The target is a BrnT family toxin from an Acidobacteriota bacterium, a member of a family known from bacterial toxin-antitoxin systems. The site lies mostly near its N-terminus, where a strand runs through a loop into a helix, and takes in neighbouring residues from further along the chain.

Target sequence: MKDVVWNSLKNRSNNSKHGIFFEEASEVFFDLLSLTVTDDKHSWEEKRFITIEETSHGKLIVVFHLETESEIRIFSARKPTKSERLNYEER

The binder is an antibody Fv, starting from: VH: QVQLTESGPGLVAPSQSLSITCTVSGFSLSRNEVHWVRQPPGKGLEWLVVIDDEDTKLYNSALKSRLSISKDNSKSQVFLKMNSLQTDDTAMYYCARDISTIYWGQGTTLTVSS VL: DIELTQSPATLSVTPGDSVSLSCRASQSVSFGLHWYQQKSHESPRLLIKYASRRASGIPSRFSGSGSGTDFTLSINSVETEDFGMYFCQQDFGAPLTFGGGTKLEIK

Here is the predicted structure of the unmutated complex.
Amino acid sequence: MKDVVWNSLKNRSNNSKHGIFFEEASEVFFDLLSLTVTDDKHSWEEKRFITIEETSHGKLIVVFHLETESEIRIFSARKPTKSERLNYEER
Amino acid sequence: QVQLTESGPGLVAPSQSLSITCTVSGFSLSRNEVHWVRQPPGKGLEWLVVIDDEDTKLYNSALKSRLSISKDNSKSQVFLKMNSLQTDDTAMYYCARDISTIYWGQGTTLTVSS
Amino acid sequence: DIELTQSPATLSVTPGDSVSLSCRASQSVSFGLHWYQQKSHESPRLLIKYASRRASGIPSRFSGSGSGTDFTLSINSVETEDFGMYFCQQDFGAPLTFGGGTKLEIK
């Protein structure tokens, strides 16, 4: 299993902006059914991924991350939009 | 393999300035933060500063007037500078990637001798 | 600054004993508390991140608990390689701070 990691400054900023600590967001990587897609808008500059999944308490969140062979790096997390929630619920 | 290696002058006179370099491999400074931490002989650890992937910097406020940090992503190097050295700045100096996630250099010793 | 107070300063034990090390924060750090081991002449080694999550490669005899201001590192059945210094560290507030350490030594 890959280690889930993040920059401490981004974690603080993400909680201030979105009300989500990356500790909570990291829970989405324990679910084998998570939806993960490439962030095509930014992928030509760097490889980015988006995972949409529920936390251990049933809260649906959108997590932005990078990956290496050994690590998943979270750099943003937020609540889903209505469209994102609908897409998750249909699949 | 993730590796961090510190290099510095070893011995410096009081009132002079320190310049130490952290050379990294196995990860990119364009995606990772690097911390500097020091440890006086026989004592605990003191966090100094972090620089993140976007060049955002946060300094230990007690030392901020004497510290600066910069990096060169293309050389995979992070630079720490500290002015107005005193004997109590004698310590092992470490660089570390993502302090809570755990890659530390082996450290470099600085002795400030009057 | 958020002060981290570790106790006891020194723990003398025999291999096979189980021990608990305490870290108390001067104000809440939520779950932003991490535990390190440091042996003589070595860099710190992360054991536990975010109060209770073992770092990769850390033996299961190490466990962490707590939140807010009171945190515990537990070592079940101490092994000879476990002797050394143990530090807690918080990254919830700036500046990032470390506790003063607990020395685990052979009785």

Numbering is sequential along each chain rather than by an antibody convention. All structures and binding effects here are computed, not measured in a laboratory.

## Step 1: Two CDR3 positions

Heavy-chain Thr101 in CDR-H3 grazes target Val5, while light-chain Phe92 in CDR-L3 rests on target Phe21 and hydrogen-bonds to Arg12 through its backbone. With Thr101Val and Phe92Tyr, would predicted binding suffer?

Result: No, it holds about steady, and the starting sequence remains the working design. The valine settles against target Val5, and the tyrosine simply repeats the phenylalanine's contacts.

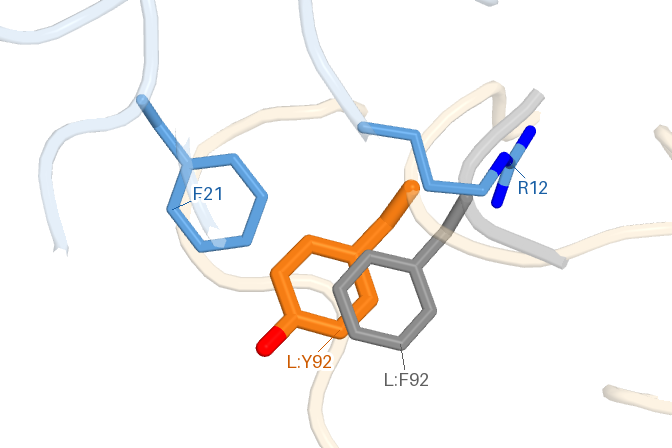
Light-chain Phe92Tyr beside target Arg12 and Phe21, with the old side chain gray, the new one orange and target residues blue. The close-ups each come from a single predicted structure, whose polar contacts are dashed; the text goes by what most predictions agree on, which may be fewer bonds.

## Step 2: Light-chain 93

Light-chain Gly93 in CDR-L3 only brushes target Arg12. Is the Gly93Glu variant predicted to bind more tightly?

Result: No, binding is essentially unchanged, and the change is dropped. Despite their opposite charges, the glutamate forms no salt bridge with target Arg12.

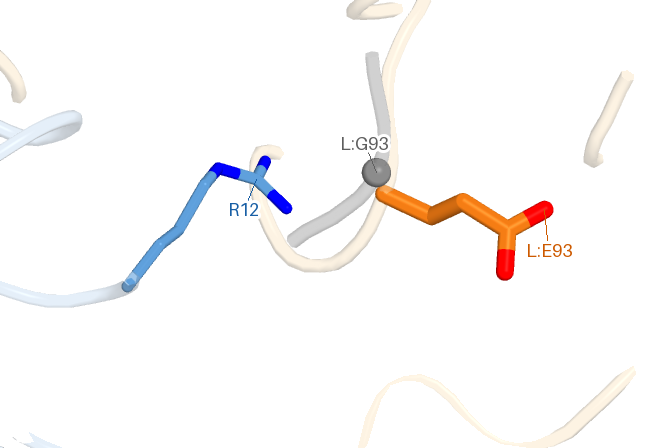
Light-chain Gly93Glu beside target Arg12.

## Step 3: Light-chain 50

Light-chain Tyr50 in CDR-L2 lies against target Trp6 and Glu23 and hydrogen-bonds to Trp6. Does Tyr50Gln enhance computed affinity?

Result: No, it is comparable, and tyrosine stays. Glutamine keeps only the packing on target Trp6, which suggests the other contacts are dispensable here.

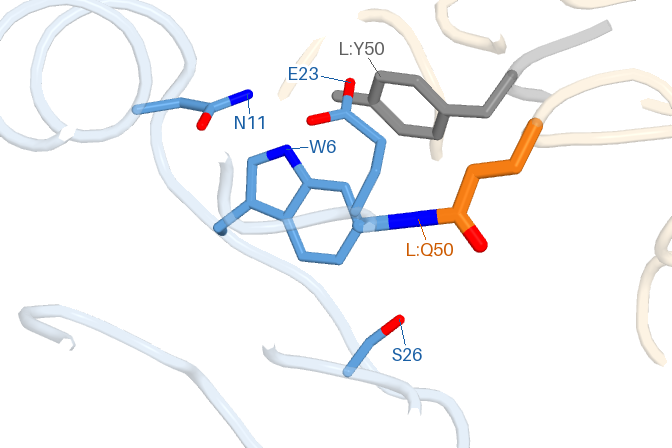
Light-chain Tyr50Gln with target Trp6, Asn11, Glu23 and Ser26.

## Step 4: CDR-H2 and the light chain

Heavy-chain Asp52 in CDR-H2 skims target Asn7, Leu9 and Lys10. Light-chain framework residue Lys49 skims target Asp3, and its neighbour Tyr50 holds target Trp6 and Glu23. True or false: Asp52Glu, Lys49Arg and Tyr50Thr together would boost predicted affinity.

Result: False; it goes down, and none is kept. The complex cannot be modelled reliably, so contacts offer no explanation.

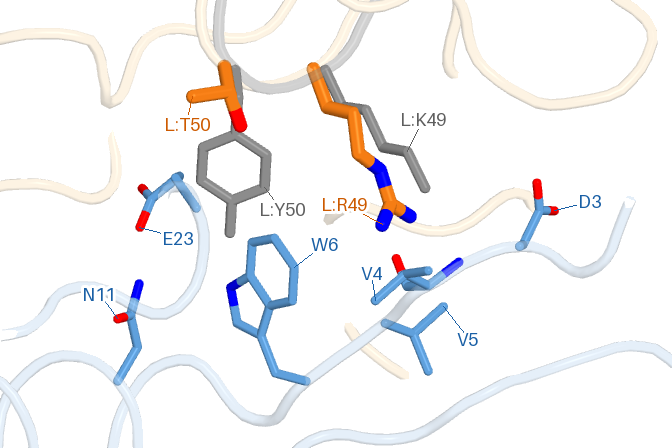
Light-chain Tyr50Thr and Lys49Arg laid onto the earlier design's pose, near target Asp3, Trp6 and Glu23.

## Step 5: Light-chain 92

Light-chain Phe92 sets its ring against target Phe21. How would Phe92Leu affect the modelled bound state?

Result: It is about as stable, and the change is set aside. Leucine keeps the packing and the backbone bond to target Arg12, so this contact seems not to require a ring.

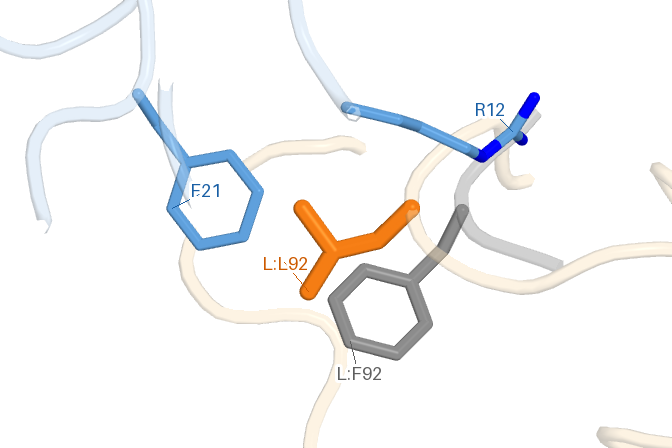
Light-chain Phe92Leu beside target Arg12 and Phe21.

## Step 6: Both CDR3 loops

Heavy-chain Ser100 and light-chain Pro95 have no lasting target contact, and light-chain Asp91 just reaches target Ser8. If Ser100Asn, Asp91Glu and Pro95Ser were made, would predicted binding suffer?

Result: No, it actually improves, and all three enter the working design. Heavy-chain Asn100 now brushes target Val5 and Trp6, and light-chain Glu91 extends toward target Asn11 and Arg12. The backbone bond to Arg12 passes from light-chain Phe92 to Gly93. Extra reach may help, but no single change can be credited.

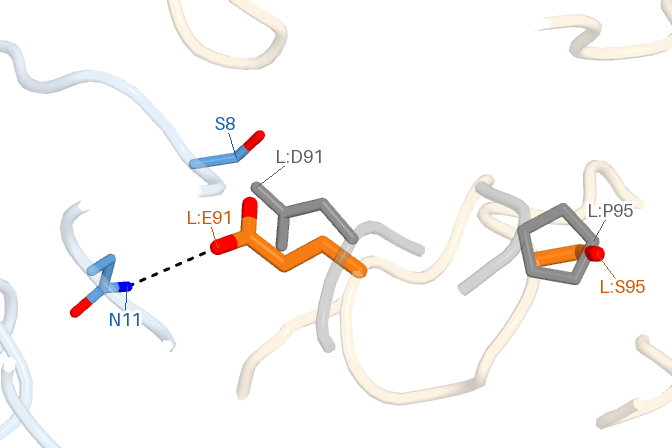
Light-chain Asp91Glu and Pro95Ser with target Ser8 and Asn11.

## Step 7: Three acidic residues

Heavy-chain Glu33 in CDR-H1 packs against target Asn7 and Ser8 and hydrogen-bonds to Ser8 and Leu9. Heavy-chain Asp98 in CDR-H3 forms a salt bridge with target Arg73, and light-chain Glu91 lightly meets target Ser8, Asn11 and Arg12. With Glu33Phe, Asp98Glu and Glu91Asp, is tighter binding predicted?

Result: No; it is far weaker, and the set is rejected. No dependable pose emerges. A bulky ring may suit this polar spot poorly, though the other changes could contribute.

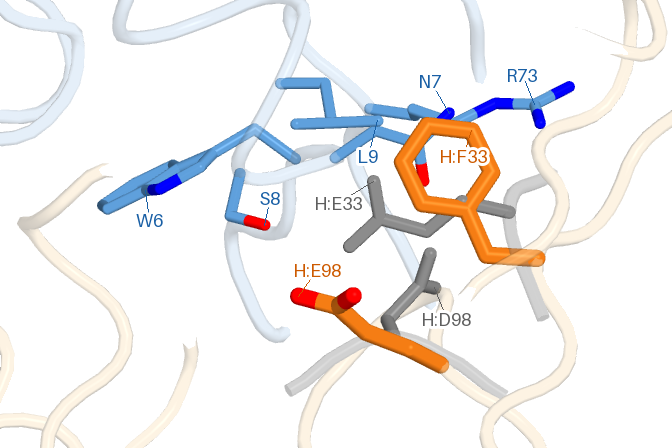
Heavy-chain Glu33Phe and Asp98Glu near target Asn7, Ser8, Leu9 and Arg73.

## Step 8: Two loops and the framework

Heavy-chain Asp52 now rests on target Leu9, and heavy-chain Ile99 in CDR-H3 grazes target Ser8. Light-chain Lys49 pairs with target Asp3 and bonds to the Val4 backbone. Do Asp52Ala, Ile99Val and Lys49Arg enhance computed affinity?

Result: No, it is diminished, and all three are dropped. Both shortened side chains retreat from the target, and the arginine makes neither of the lysine's polar contacts. Keeping a charge evidently need not keep a salt bridge.

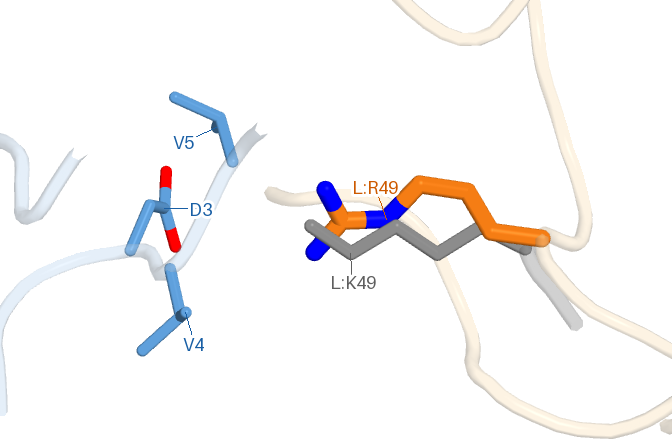
Light-chain Lys49Arg beside target Asp3, Val4 and Val5.

## Step 9: Heavy-chain 52 and 97

Heavy-chain Asp52 touches target Leu9. Heavy-chain Arg97 in CDR-H3 pairs with target Glu71 but sits near the like-charged Arg73. True or false: Asp52Ser with Arg97Gly would raise predicted affinity.

Result: False; it falls sharply, and neither is kept. The pose is too uncertain to interpret, although glycine cannot make the salt bridge and might loosen the loop.

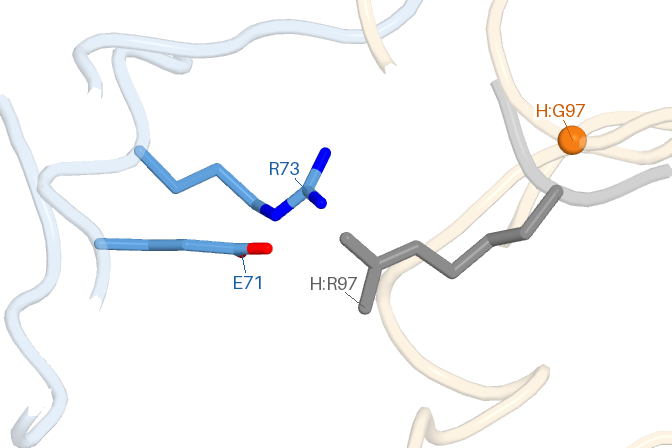
Heavy-chain Arg97Gly near target Glu71 and Arg73.

## Step 10: Light-chain 92 again

In the working design, light-chain Phe92 touches just target Phe21. What does Phe92Tyr alone do to the modelled bound state?

Result: It is stabilised, and the change is carried forward. Tyrosine stays on target Phe21 and adds hydrogen bonds to Asn11 and Glu23, presumably through its hydroxyl. Those bonds were absent in step 1, so the benefit may depend on the surrounding residues, including those from step 6.

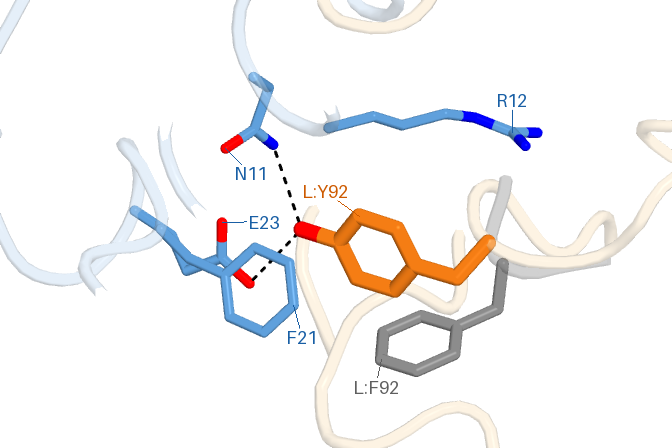
Light-chain Phe92Tyr with target Asn11, Arg12, Phe21 and Glu23.

## Step 11: Three loops

Heavy-chain Asp53 in CDR-H2 bonds to target Asn7 and forms a salt bridge with Lys10. Heavy-chain Asn100 brushes target Trp6, which light-chain Tyr50 holds along with Glu23. With Asp53Gln, Asn100Val and Tyr50Trp, would predicted binding suffer?

Result: Yes, badly, and the working design stands. Glutamine loses the salt bridge and valine loses touch with the target. Tryptophan reaches target Phe21 but gives up the hydrogen bond to Trp6. The pose shifts and several CDR-H1 contacts disappear, perhaps because of the larger ring or the missing charge.

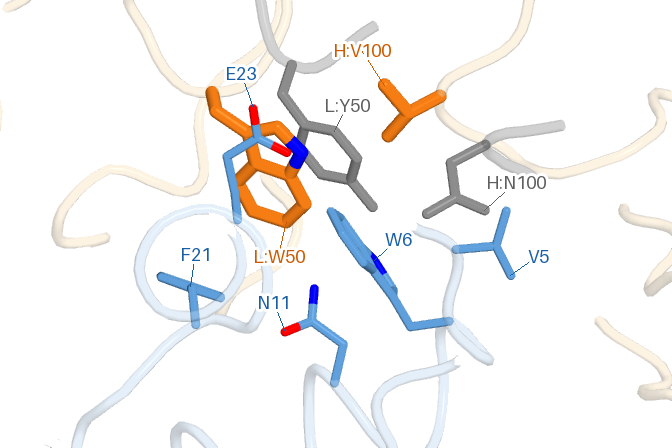
Light-chain Tyr50Trp and heavy-chain Asn100Val near target Val5, Trp6, Phe21 and Glu23.

## Step 12: Heavy-chain 100, light-chain 93

Heavy-chain Asn100 skims target Trp6, and the backbone of light-chain Gly93 bonds to target Arg12. Is the variant with Asn100Thr and Gly93Asp expected to bind more tightly?

Result: No; it is much weaker and is discarded. Threonine makes no lasting contact, and aspartate only retains the backbone bond. Some contacts appear elsewhere, but heavy-chain Asp98 loses its salt bridge to target Arg73, which may be part of the cost.

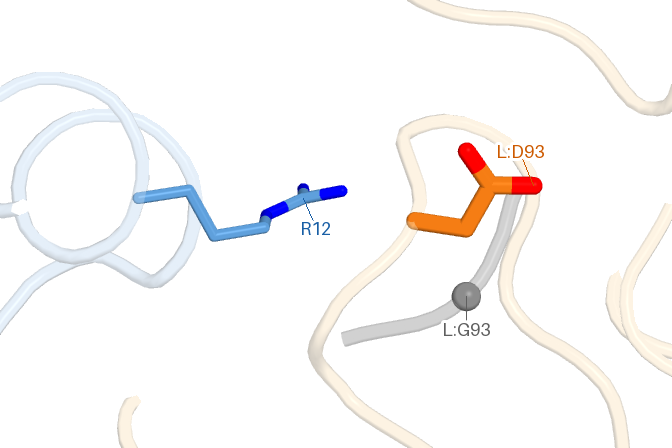
Light-chain Gly93Asp beside target Arg12.

## Step 13: Heavy-chain 58

Heavy-chain Leu58 in CDR-H2 lies against target Leu9. Does Leu58Ile enhance predicted affinity?

Result: No, it is diminished, so leucine stays. Isoleucine still meets target Leu9, but light-chain Glu91 and Tyr92 lose hydrogen bonds to the target. Branching closer to the backbone may disturb the fit beyond this one contact.

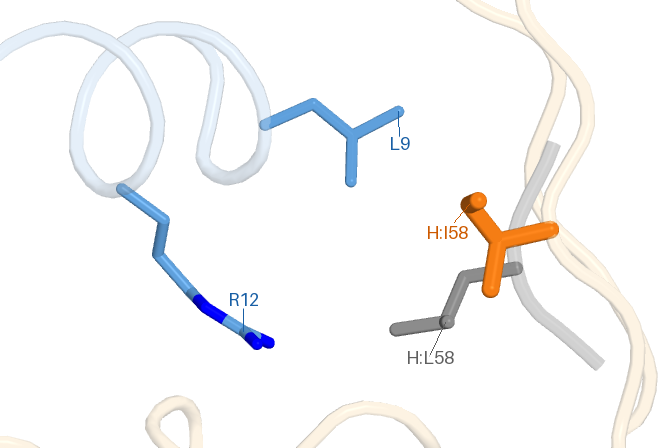
Heavy-chain Leu58Ile with target Leu9 and Arg12.

## Step 14: Light-chain 96

Light-chain Leu96 in CDR-L3 makes glancing contact with target Ser8 and Arg12. True or false: Leu96Tyr would boost computed affinity.

Result: False; it stays about level, and the change is not adopted. Tyrosine packs against both residues and bonds to Ser8, but light-chain Glu91 and Tyr92 lose their bonds to target Asn11. Gains and losses appear to cancel.

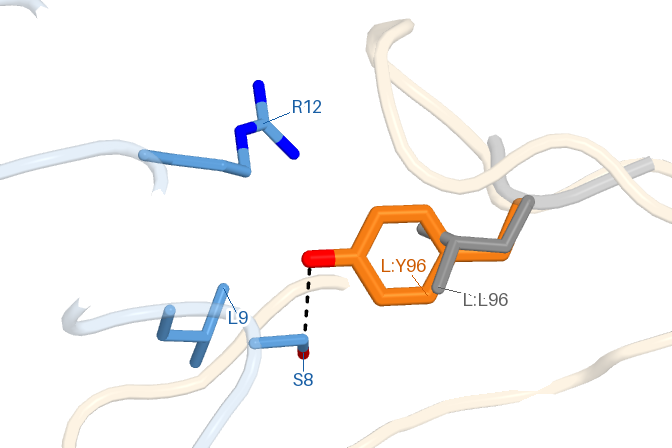
Light-chain Leu96Tyr with target Ser8, Leu9 and Arg12.

## Step 15: Neighbours in CDR-H1

Heavy-chain Asn32 hydrogen-bonds to target Arg73, while heavy-chain Glu33 lies against target Asn7 and Ser8, bonding to the latter. How would Asn32Asp with Glu33Ser affect the modelled bound state?

Result: It is stabilised, and both join the working design. Heavy-chain Asp32 forms a salt bridge with target Arg73. The small serine withdraws from target Ser8, and heavy-chain Asp98 takes over the hydrogen bonds there, while heavy-chain Arg97 parts from target Glu71 and Arg73. This rearrangement plausibly explains the gain, which belongs to the pair.

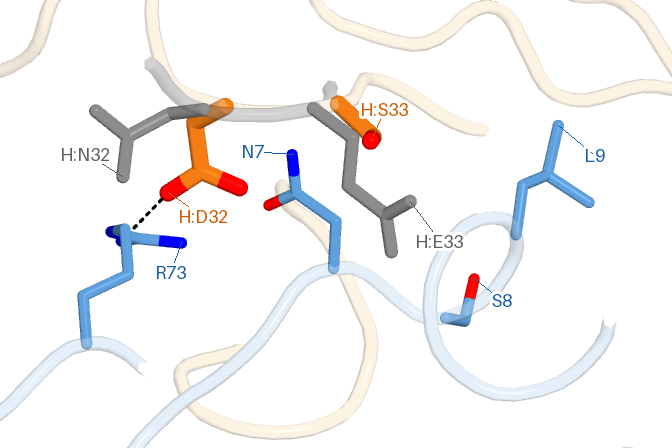
Heavy-chain Glu33Ser and Asn32Asp with target Asn7, Ser8, Leu9 and Arg73.

## Step 16: Heavy-chain 98

Heavy-chain Asp98 now nestles against target Asn7 and Ser8, bonding to the serine's side chain and backbone. If Asp98Glu were made, would predicted binding suffer?

Result: Yes, greatly, and aspartate stays. Glutamate makes the same contacts, so they do not explain the drop. Its extra carbon may crowd the spot, since light-chain Glu91 stops packing on target Ser8.

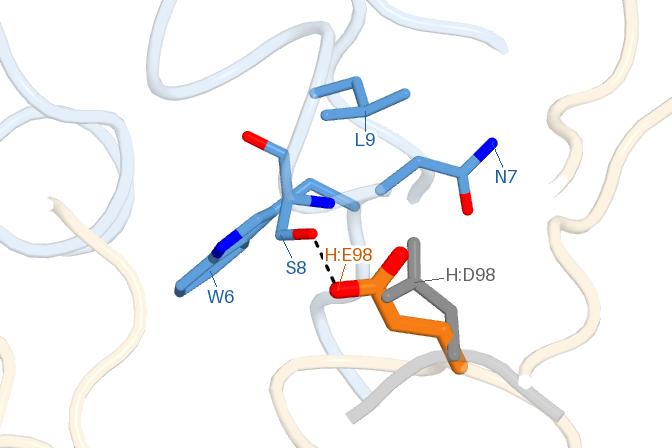
Heavy-chain Asp98Glu with target Trp6, Asn7, Ser8 and Leu9.

## Step 17: Heavy-chain 98, light-chain 96

Heavy-chain Asp98 grips target Asn7 and Ser8, while light-chain Leu96 grazes target Arg12. Do Asp98Glu and Leu96Tyr together give tighter predicted binding?

Result: No; it is weaker, and neither is kept. Glutamate again preserves the contacts, and tyrosine adds its own to target Ser8 and Arg12. The loss is smaller than with Asp98Glu alone, so the tyrosine may partly compensate.

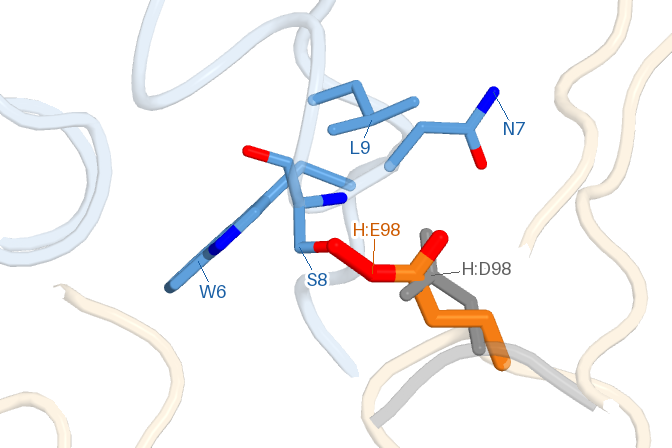
Heavy-chain Asp98Glu in the double variant, with target Trp6, Asn7, Ser8 and Leu9.

## Step 18: Heavy-chain 33 and 98

Heavy-chain Ser33 just reaches target Asn7, and heavy-chain Asp98 hydrogen-bonds to target Ser8. Do Ser33Ala and Asp98Leu enhance computed affinity?

Result: No, it is greatly diminished, and both are dropped. No trustworthy pose is found. Neither new side chain can hydrogen-bond, a likely handicap against this polar patch.

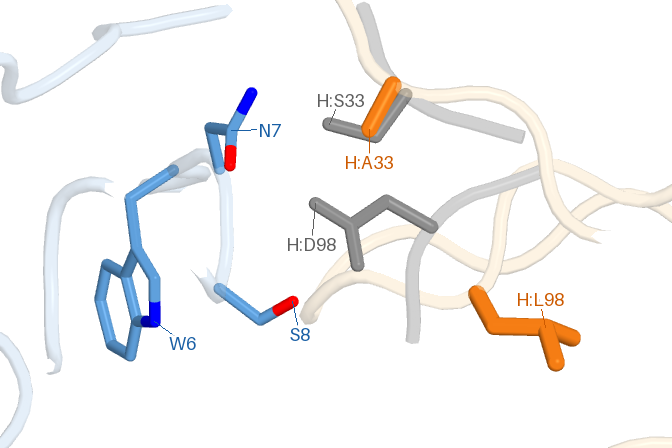
Heavy-chain Asp98Leu and Ser33Ala near target Trp6, Asn7 and Ser8.

## The final design

The best design is the one from step 15: VH: QVQLTESGPGLVAPSQSLSITCTVSGFSLSRDSVHWVRQPPGKGLEWLVVIDDEDTKLYNSALKSRLSISKDNSKSQVFLKMNSLQTDDTAMYYCARDINTIYWGQGTTLTVSS VL: DIELTQSPATLSVTPGDSVSLSCRASQSVSFGLHWYQQKSHESPRLLIKYASRRASGIPSRFSGSGSGTDFTLSINSVETEDFGMYFCQQEYGASLTFGGGTKLEIK

It carries heavy-chain Asn32Asp, Glu33Ser and Ser100Asn, and light-chain Asp91Glu, Phe92Tyr and Pro95Ser. It is predicted to bind far better than the start, though its modelled interface is only moderately certain.

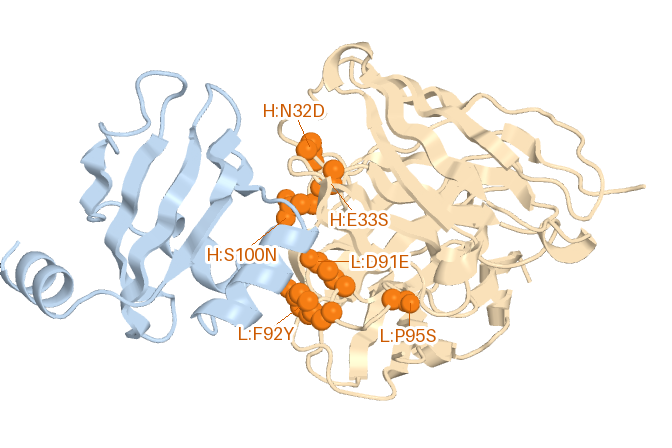
The final complex, with the target pale blue, the binder pale orange and side chains that differ from the start as orange spheres.

## What this target wants

The predictions favor short acidic side chains on the heavy chain: Asp32 facing target Arg73, Asp53 facing target Asn7 and Lys10, and Asp98 on target Ser8, with a small serine at heavy-chain 33 apparently leaving room. Target Leu9 is covered by heavy-chain Val50, Asp52, Thr56 and Leu58, with leucine preferred to isoleucine at 58.

On the light chain, they favor Tyr92, which combines packing on target Phe21 with hydrogen bonds to Asn11 and Glu23, alongside Glu91. Light-chain Tyr50 covers target Trp6, though glutamine was tolerated in the starting design.

They argue against lengthening heavy-chain Asp98. With less certainty, since the changes came in groups, they also disfavor hydrophobic side chains at heavy-chain 33 and 98 and replacing heavy-chain Asp52, Asp53 or Asn100. Added acid at light-chain 93 brings no predicted gain, and new contacts seem to help little when they displace existing hydrogen bonds.